# Side-chain swaps in a minibinder against a bacterial MPN domain protein

The target was a bacterial MPN domain-containing protein, possibly a single domain of it. Its site combined helical and loop residues, with hydrophobic side chains lying among charged ones. The binder was a helical miniprotein of 67 residues.

Target sequence: MLIISQQLLDEIFAYCHQGYPHEACGFVLGSVKEGRRCAQVIRNCSNIQNKLHAQDPKRYTRDAKTAYSIDPKEMQEAEELAKKKGHEILSIYHSHPEHGVYFSDEDKGMAAPWGEPLFPQLSYIVVSVYNGRVKEASEFLWNSDQKNFIEKKIL

Starting binder: NEKREELKERFEQLIKLLKGFKKSKSFKELIKYLERKFKEFEKSDDFEDKMEKLFDFIEKILVLFAR

The predicted pose of the binder on its target:
């Protein structure tokens, strides 16, 4: 599970506040030291879901209030920054405006299709925001013994 | 049979195209994951159904790497 300072959490939460009522998203970069996943940098990303929804509503049926899509250019930039700093992408985060913290069957189907995670070391941080205020946050990480994502509360 | 060979050829052509699409670490990991699943599905009795779902997954996941 991720080791993350309150300062970095506050960066995530501030961006989630700024994005409300739209879903915010971004990356947590850092290092793995003796099996410990140490967060070092937050890379906030643009949620391009409204642009995709406007361009192709049949394919992208939800807008940014209930879905997110990370800009591929910013994903590439995050990977390049991690490489430059000797880091890895440890986590993806996104917010849930007006909904609780959960990792849905759809989320699991994209993260671990056929019961095998695409990126087994990547965790998913979900931040719940009600009335523009962060109320809950959790980290979801694949557990190979249980063949499921396990939740660790952050807030 | 003929349908099985058609699906195999379609997958092999797609992977060849995708290998030249992006150079990122995450994209290379995606390609390895897809190849591993294809090999696993080749041995299964429900190959056609699994390949349909695999093609659907590829379409969805490529959004993360588009543009």

All structures and binding effects were computed rather than measured, and they may be mistaken. Each mutant was made from, and compared with, the baseline, meaning the best design up to that point. Swaps always refer to the binder.

## 1. S26Y

S26Y, in helix 2, ranked level with the starting design. Ser26 had hydrogen-bonded to target Glu79 and touched Phe119. Tyrosine gave up those bonds but packed against target Met75, Glu79, Ile89 and Phe119 and bonded to the Ile89 backbone. Gains and losses apparently balanced, and serine stayed.

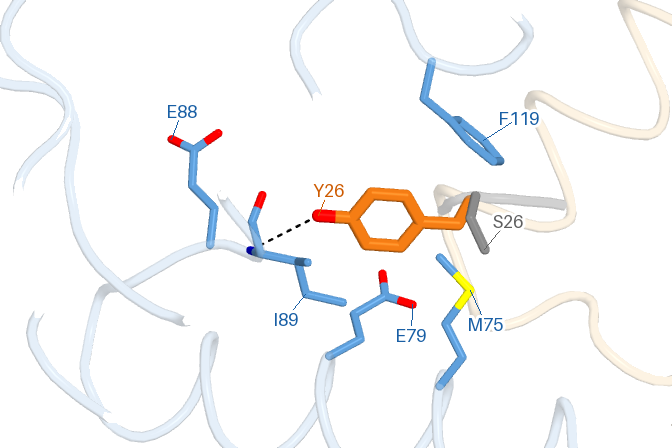
S26Y near target Met75, Glu79, Ile89 and Phe119, with the old side chain gray, the new one orange and target residues blue. Here and below, any dashes link polar atoms that lie close in one sampled model; the text goes by what most predictions agree on, which may be fewer bonds.

## 2. K37E

K37E was predicted to bind far worse. Lys37, in helix 2, had lain against target Trp114 and formed a salt bridge with Glu116. The mutant could not be placed reliably, but exchanging that attraction for repulsion between two acids was a likely cause.

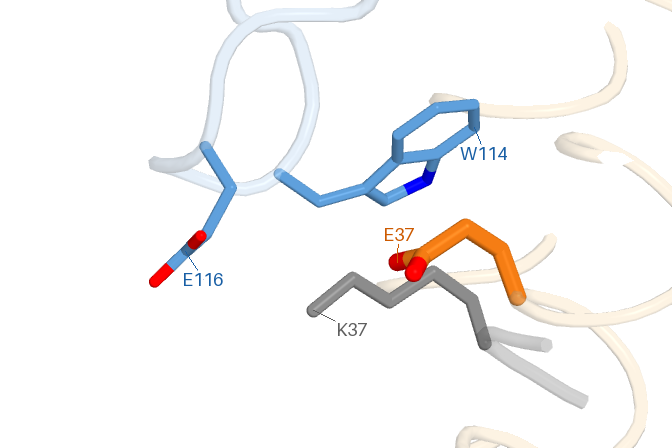
K37E with target Trp114 and Glu116.

## 3. Y33Q

Predicted affinity fell sharply with Y33Q. In helix 2, Tyr33 had packed against target Pro113, Trp114, Glu116 and Leu118 and hydrogen-bonded to the backbone there. No dependable model of the complex emerged. Flexible, polar glutamine probably could not replace the broad face of an aromatic ring.

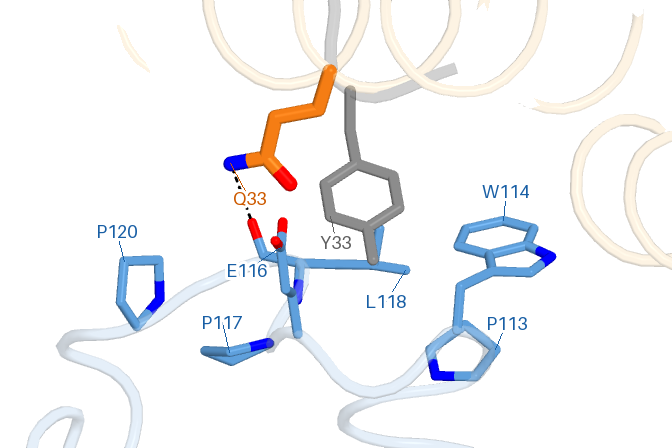
Y33Q with target Pro113, Trp114, Glu116 and Leu118.

## 4. K37L

K37L scored far below the baseline, and its binding position was uncertain. Leucine offered a hydrophobic surface for target Trp114 but no charge for Glu116. Avoiding repulsion therefore seemed insufficient, suggesting that lysine's charge and reach both had value.

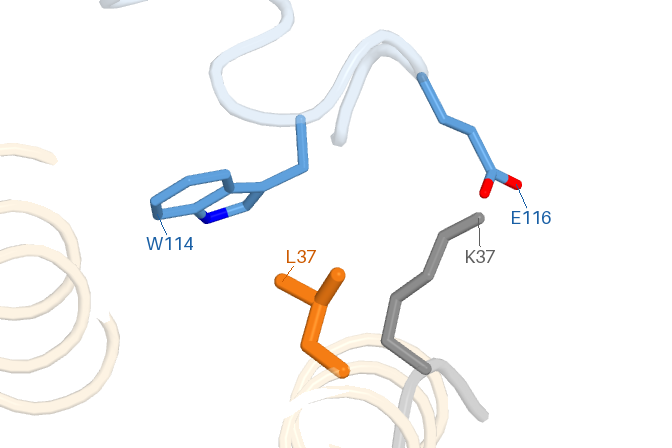
K37L with target Trp114 and Glu116.

## 5. K22P

K22P ranked better and became the baseline. Both lysine and proline only grazed target Gln76 from the loop before helix 2, so direct contact did not explain the gain. Elsewhere, binder Ser24 met Gln76, and binder Lys60 left Met110 to pack against target Tyr60 and form a backbone hydrogen bond with it. Binder Ile61 lost Met110 and Leu118. Proline may have stiffened the loop and reseated the binder.

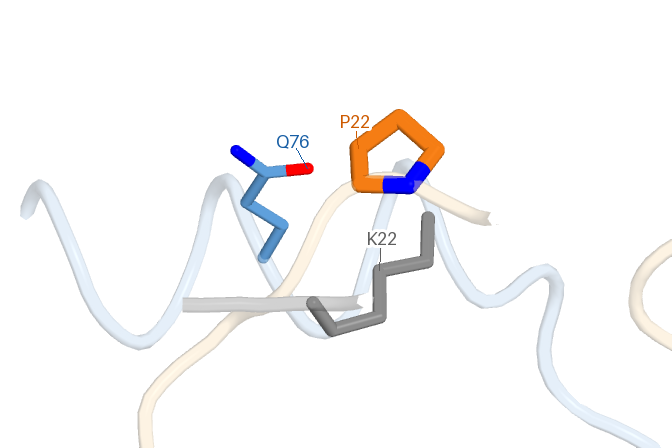
K22P with target Gln76.

## 6. S24G

S24G was computed to be unfavorable. Ser24, in the same loop, had touched target Gln76 and hydrogen-bonded to Glu79, whereas glycine scarcely reached Glu79. Binder Lys25 also lost its backbone bond to Glu79. Removing the hydroxyl and adding flexibility probably loosened the hold on this acid.

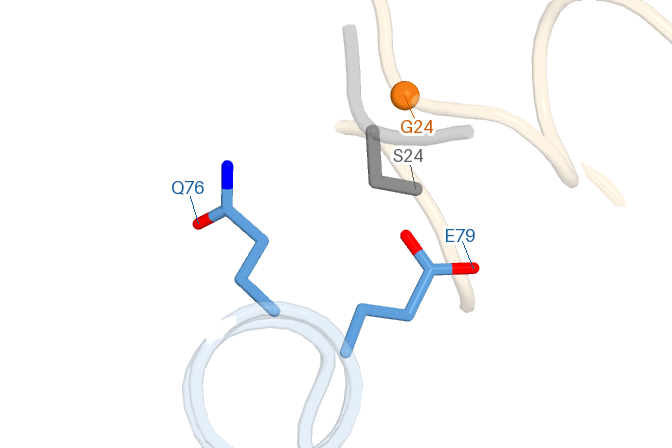
S24G with target Gln76 and Glu79.

## 7. L64N

The L64N mutant ranked worse. Leu64, in helix 3, had rested on target Leu52 and Pro72, while asparagine only brushed Ile70, Pro72 and Met75. A polar amide appeared poorly suited to this nonpolar patch.

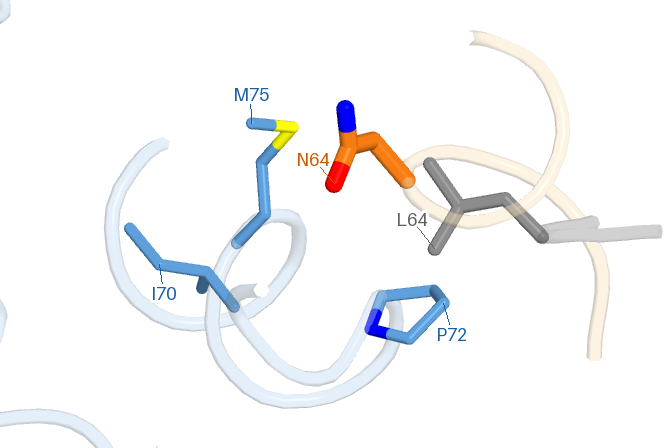
L64N with target Ile70, Pro72 and Met75, the old binder overlaid on the new pose.

## 8. R67Q

Predicted affinity rose with R67Q, which was carried forward. The C-terminal arginine had touched target Leu52 but held its positive charge close to Lys51. Glutamine kept the Leu52 contact, added Ile48, and hydrogen-bonded to both Lys51 and Asp71. A neutral amide can donate and accept hydrogen bonds, which plausibly suited these oppositely charged neighbors.

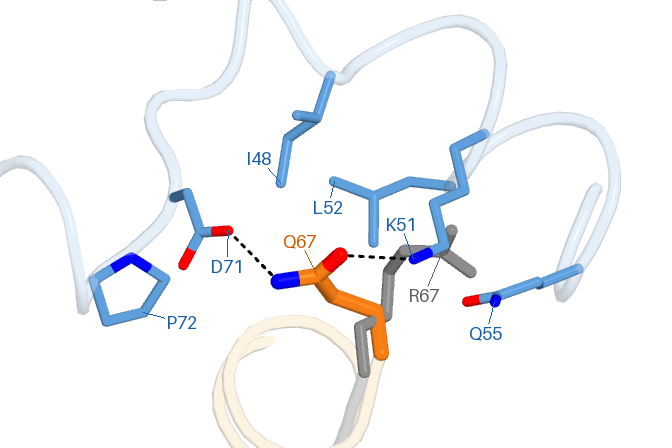
R67Q with target Ile48, Lys51, Leu52 and Asp71.

## 9. K25P and E29A

Together, K25P and E29A in helix 2 left the ranking essentially unchanged and were not retained. Proline, which has no backbone NH, packed against target Glu79 in place of Lys25's backbone hydrogen bond. Alanine lost most of Glu29's contact with target Phe119. Either these contacts mattered little or the effects offset each other.

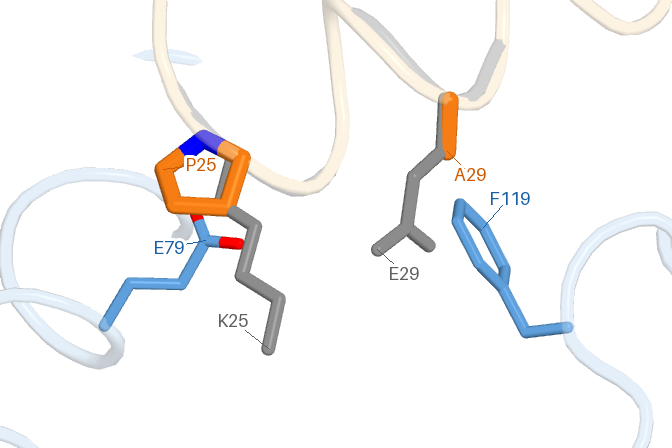
K25P and E29A with target Glu79 and Phe119.

## 10. K60R

K60R ranked far worse despite conserving the charge. Binder Lys60, in helix 3, had packed against target Arg59 and Tyr60, with a backbone hydrogen bond to the latter. Arginine lay against Met110 instead, and the binder's Ser24 and Lys25 lost their contacts with Gln76 and Glu79. The bulkier guanidinium group may have shifted the whole binder.

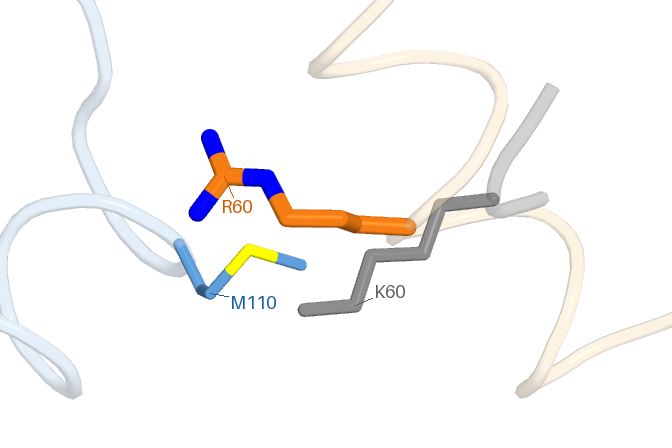
K60R with target Met110, the old binder overlaid on the new pose.

## 11. K23A

K23A scored about the same as the baseline and was not kept. Neither side chain at this loop position made lasting contact with the target, consistent with the lack of effect.

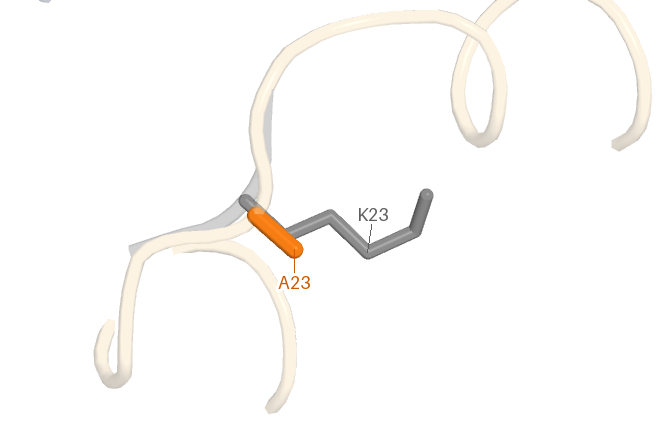
K23A, with no target residue near enough to draw.

## 12. L30A

L30A was computed to be strongly unfavorable. Leu30, in helix 2, had packed against target Leu118, but alanine hardly reached Leu118 or Phe119. Binder contacts with target Gln76 and Tyr60 also disappeared. The lone methyl group probably left a gap in the hydrophobic interface.

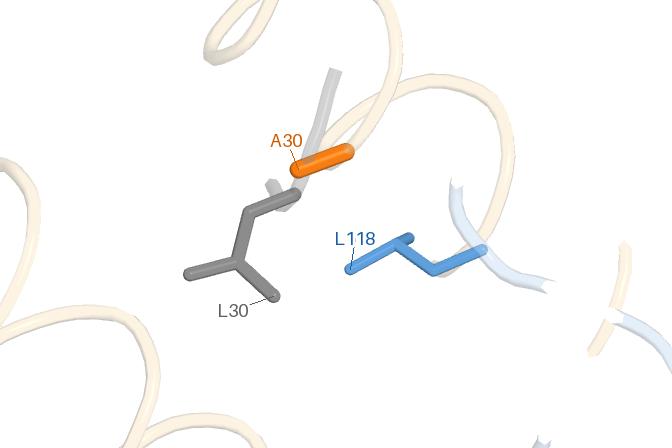
L30A with target Leu118.

## 13. Y33F and K53E

The double mutant Y33F, K53E was predicted to bind better and became the baseline. Phenylalanine kept the packing against target Pro113, Trp114, Glu116 and Leu118 while giving up a hydrogen bond to the Glu116 backbone. In helix 3, Lys53 had only skimmed Trp114, whereas glutamate packed against it and formed a hydrogen bond. Neither swap was tested alone, so the gain could not be assigned. Set beside Y33Q, the result suggested that the ring mattered more than the hydroxyl.

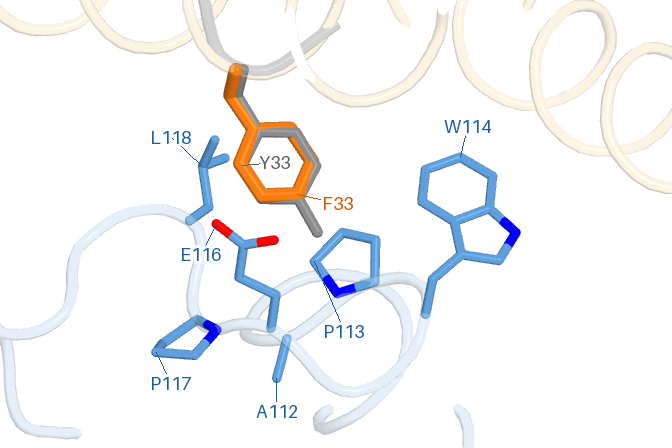
Y33F with target Pro113, Trp114, Glu116 and Leu118.

## 14. E29Q and I61Y

Combining E29Q with I61Y lowered predicted affinity. Gln29 kept the contact with target Phe119 and added a hydrogen bond to Gln121. In helix 3, Ile61 had barely met target Tyr60, while the larger tyrosine packed against Pro72. Binder Ser24, Lys60 and Val63 lost contacts with Gln76, Tyr60 and Asp56, respectively, suggesting a shifted fit.

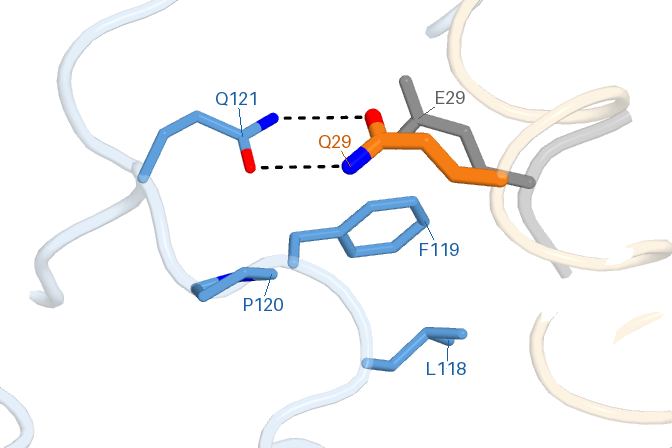
E29Q with target Phe119 and Gln121.

## 15. E29Q

On its own, E29Q ranked alongside the baseline and was not adopted. Glutamine still touched target Phe119 and gained hydrogen bonds to Gln121 and the Leu118 backbone, without predicted benefit. This pointed to I61Y as the likely liability in the preceding mutant.

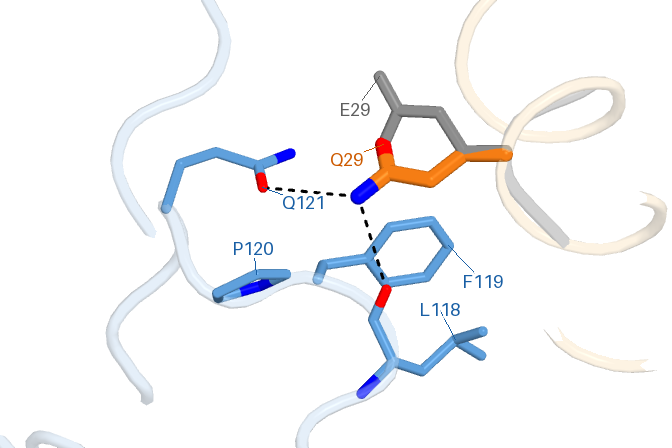
E29Q with target Leu118, Phe119 and Gln121.

## 16. L30V and K37Q

L30V with K37Q scored below the baseline. Valine, shorter than leucine, made only glancing contact with target Leu118 and Phe119. Glutamine stayed against Trp114 but lost the salt bridge to Glu116. Both losses echoed earlier mutants at these positions, although their shares could not be separated.

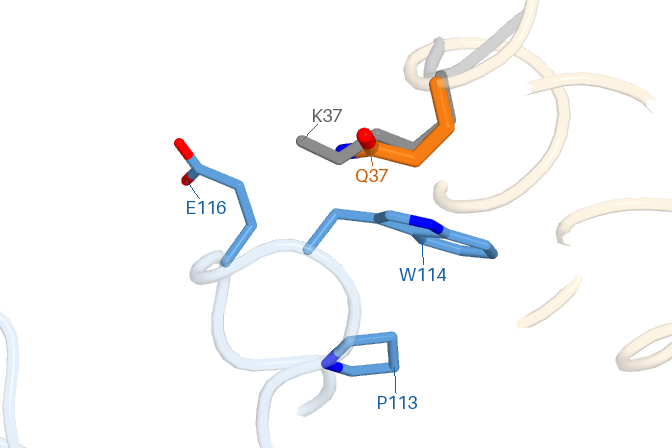
K37Q with target Pro113, Trp114 and Glu116.

## 17. L64Q

L64Q was predicted to bind worse. Leucine's packing on target Leu52 and Pro72 gave way to marginal contacts with Ser69, Ile70, Pro72 and Met75. The longer amide failed much as asparagine had, implying a preference for a hydrophobic side chain.

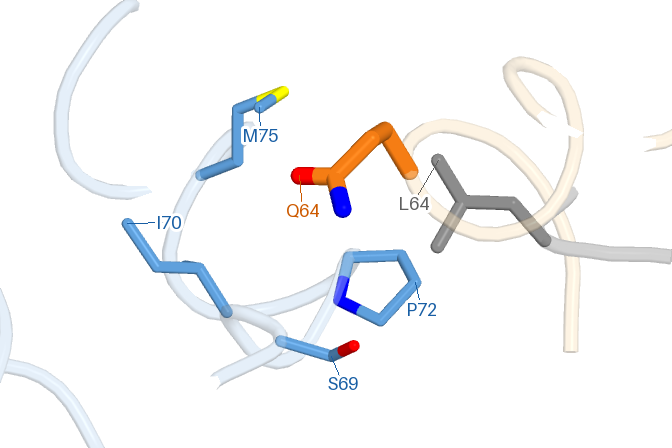
L64Q with target Ser69, Ile70, Pro72 and Met75, the old binder overlaid on the new pose.

## 18. K23A

Repeated on the newer baseline, K23A again made no appreciable difference to the ranking. The position still had no stable contact with the target, and lysine was retained.

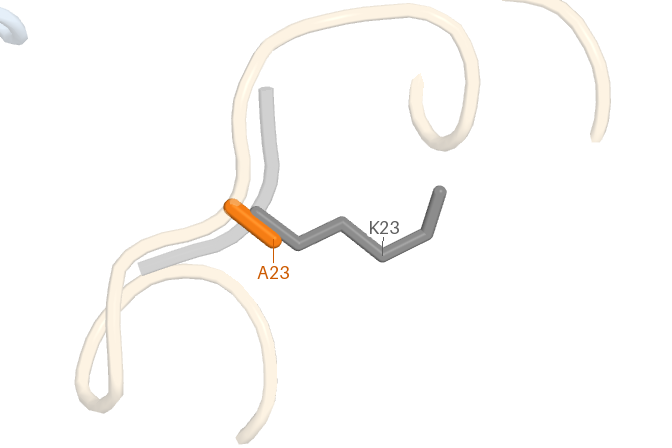
K23A, with no target residue within drawing range.

## Final design and target preferences

The best design was mutant 13, which carried K22P, Y33F, K53E and R67Q. It ranked far better than the start, and its interface was predicted with confidence.

Final binder: NEKREELKERFEQLIKLLKGFPKSKSFKELIKFLERKFKEFEKSDDFEDKMEELFDFIEKILVLFAQ

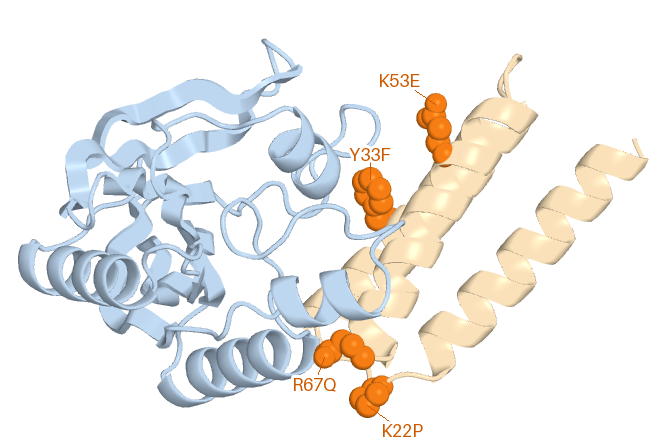
The final complex, with the target pale blue, the binder pale orange and side chains that differ from the start as orange spheres.

The predictions favored a binder that covered the target loop from Pro113 to Phe119. This called for an aromatic ring at binder position 33, leucine at 30 against Leu118, and lysine at 37 to pair with Glu116. Binder Phe41, Leu54 and Phe57 also lay against Trp114 but were never varied. Glu53 added a hydrogen bond there, though its individual contribution was unknown.

Elsewhere, the predictions favored hydrophobic Leu64 against target Leu52 and Pro72, a neutral amide at 67 between Lys51 and Asp71, and lysine at 60 beside target Tyr60. The loop near target Gln76 and Glu79 did best with proline at 22 and serine at 24. Binder positions 23, 25, 26 and 29 tolerated the swaps tried.

The models argued against shortening Leu30, removing the ring at 33 or the positive charge at 37, and placing a polar residue at 64. They also disfavored glycine at 24, arginine at 60 or 67, and probably tyrosine at 61.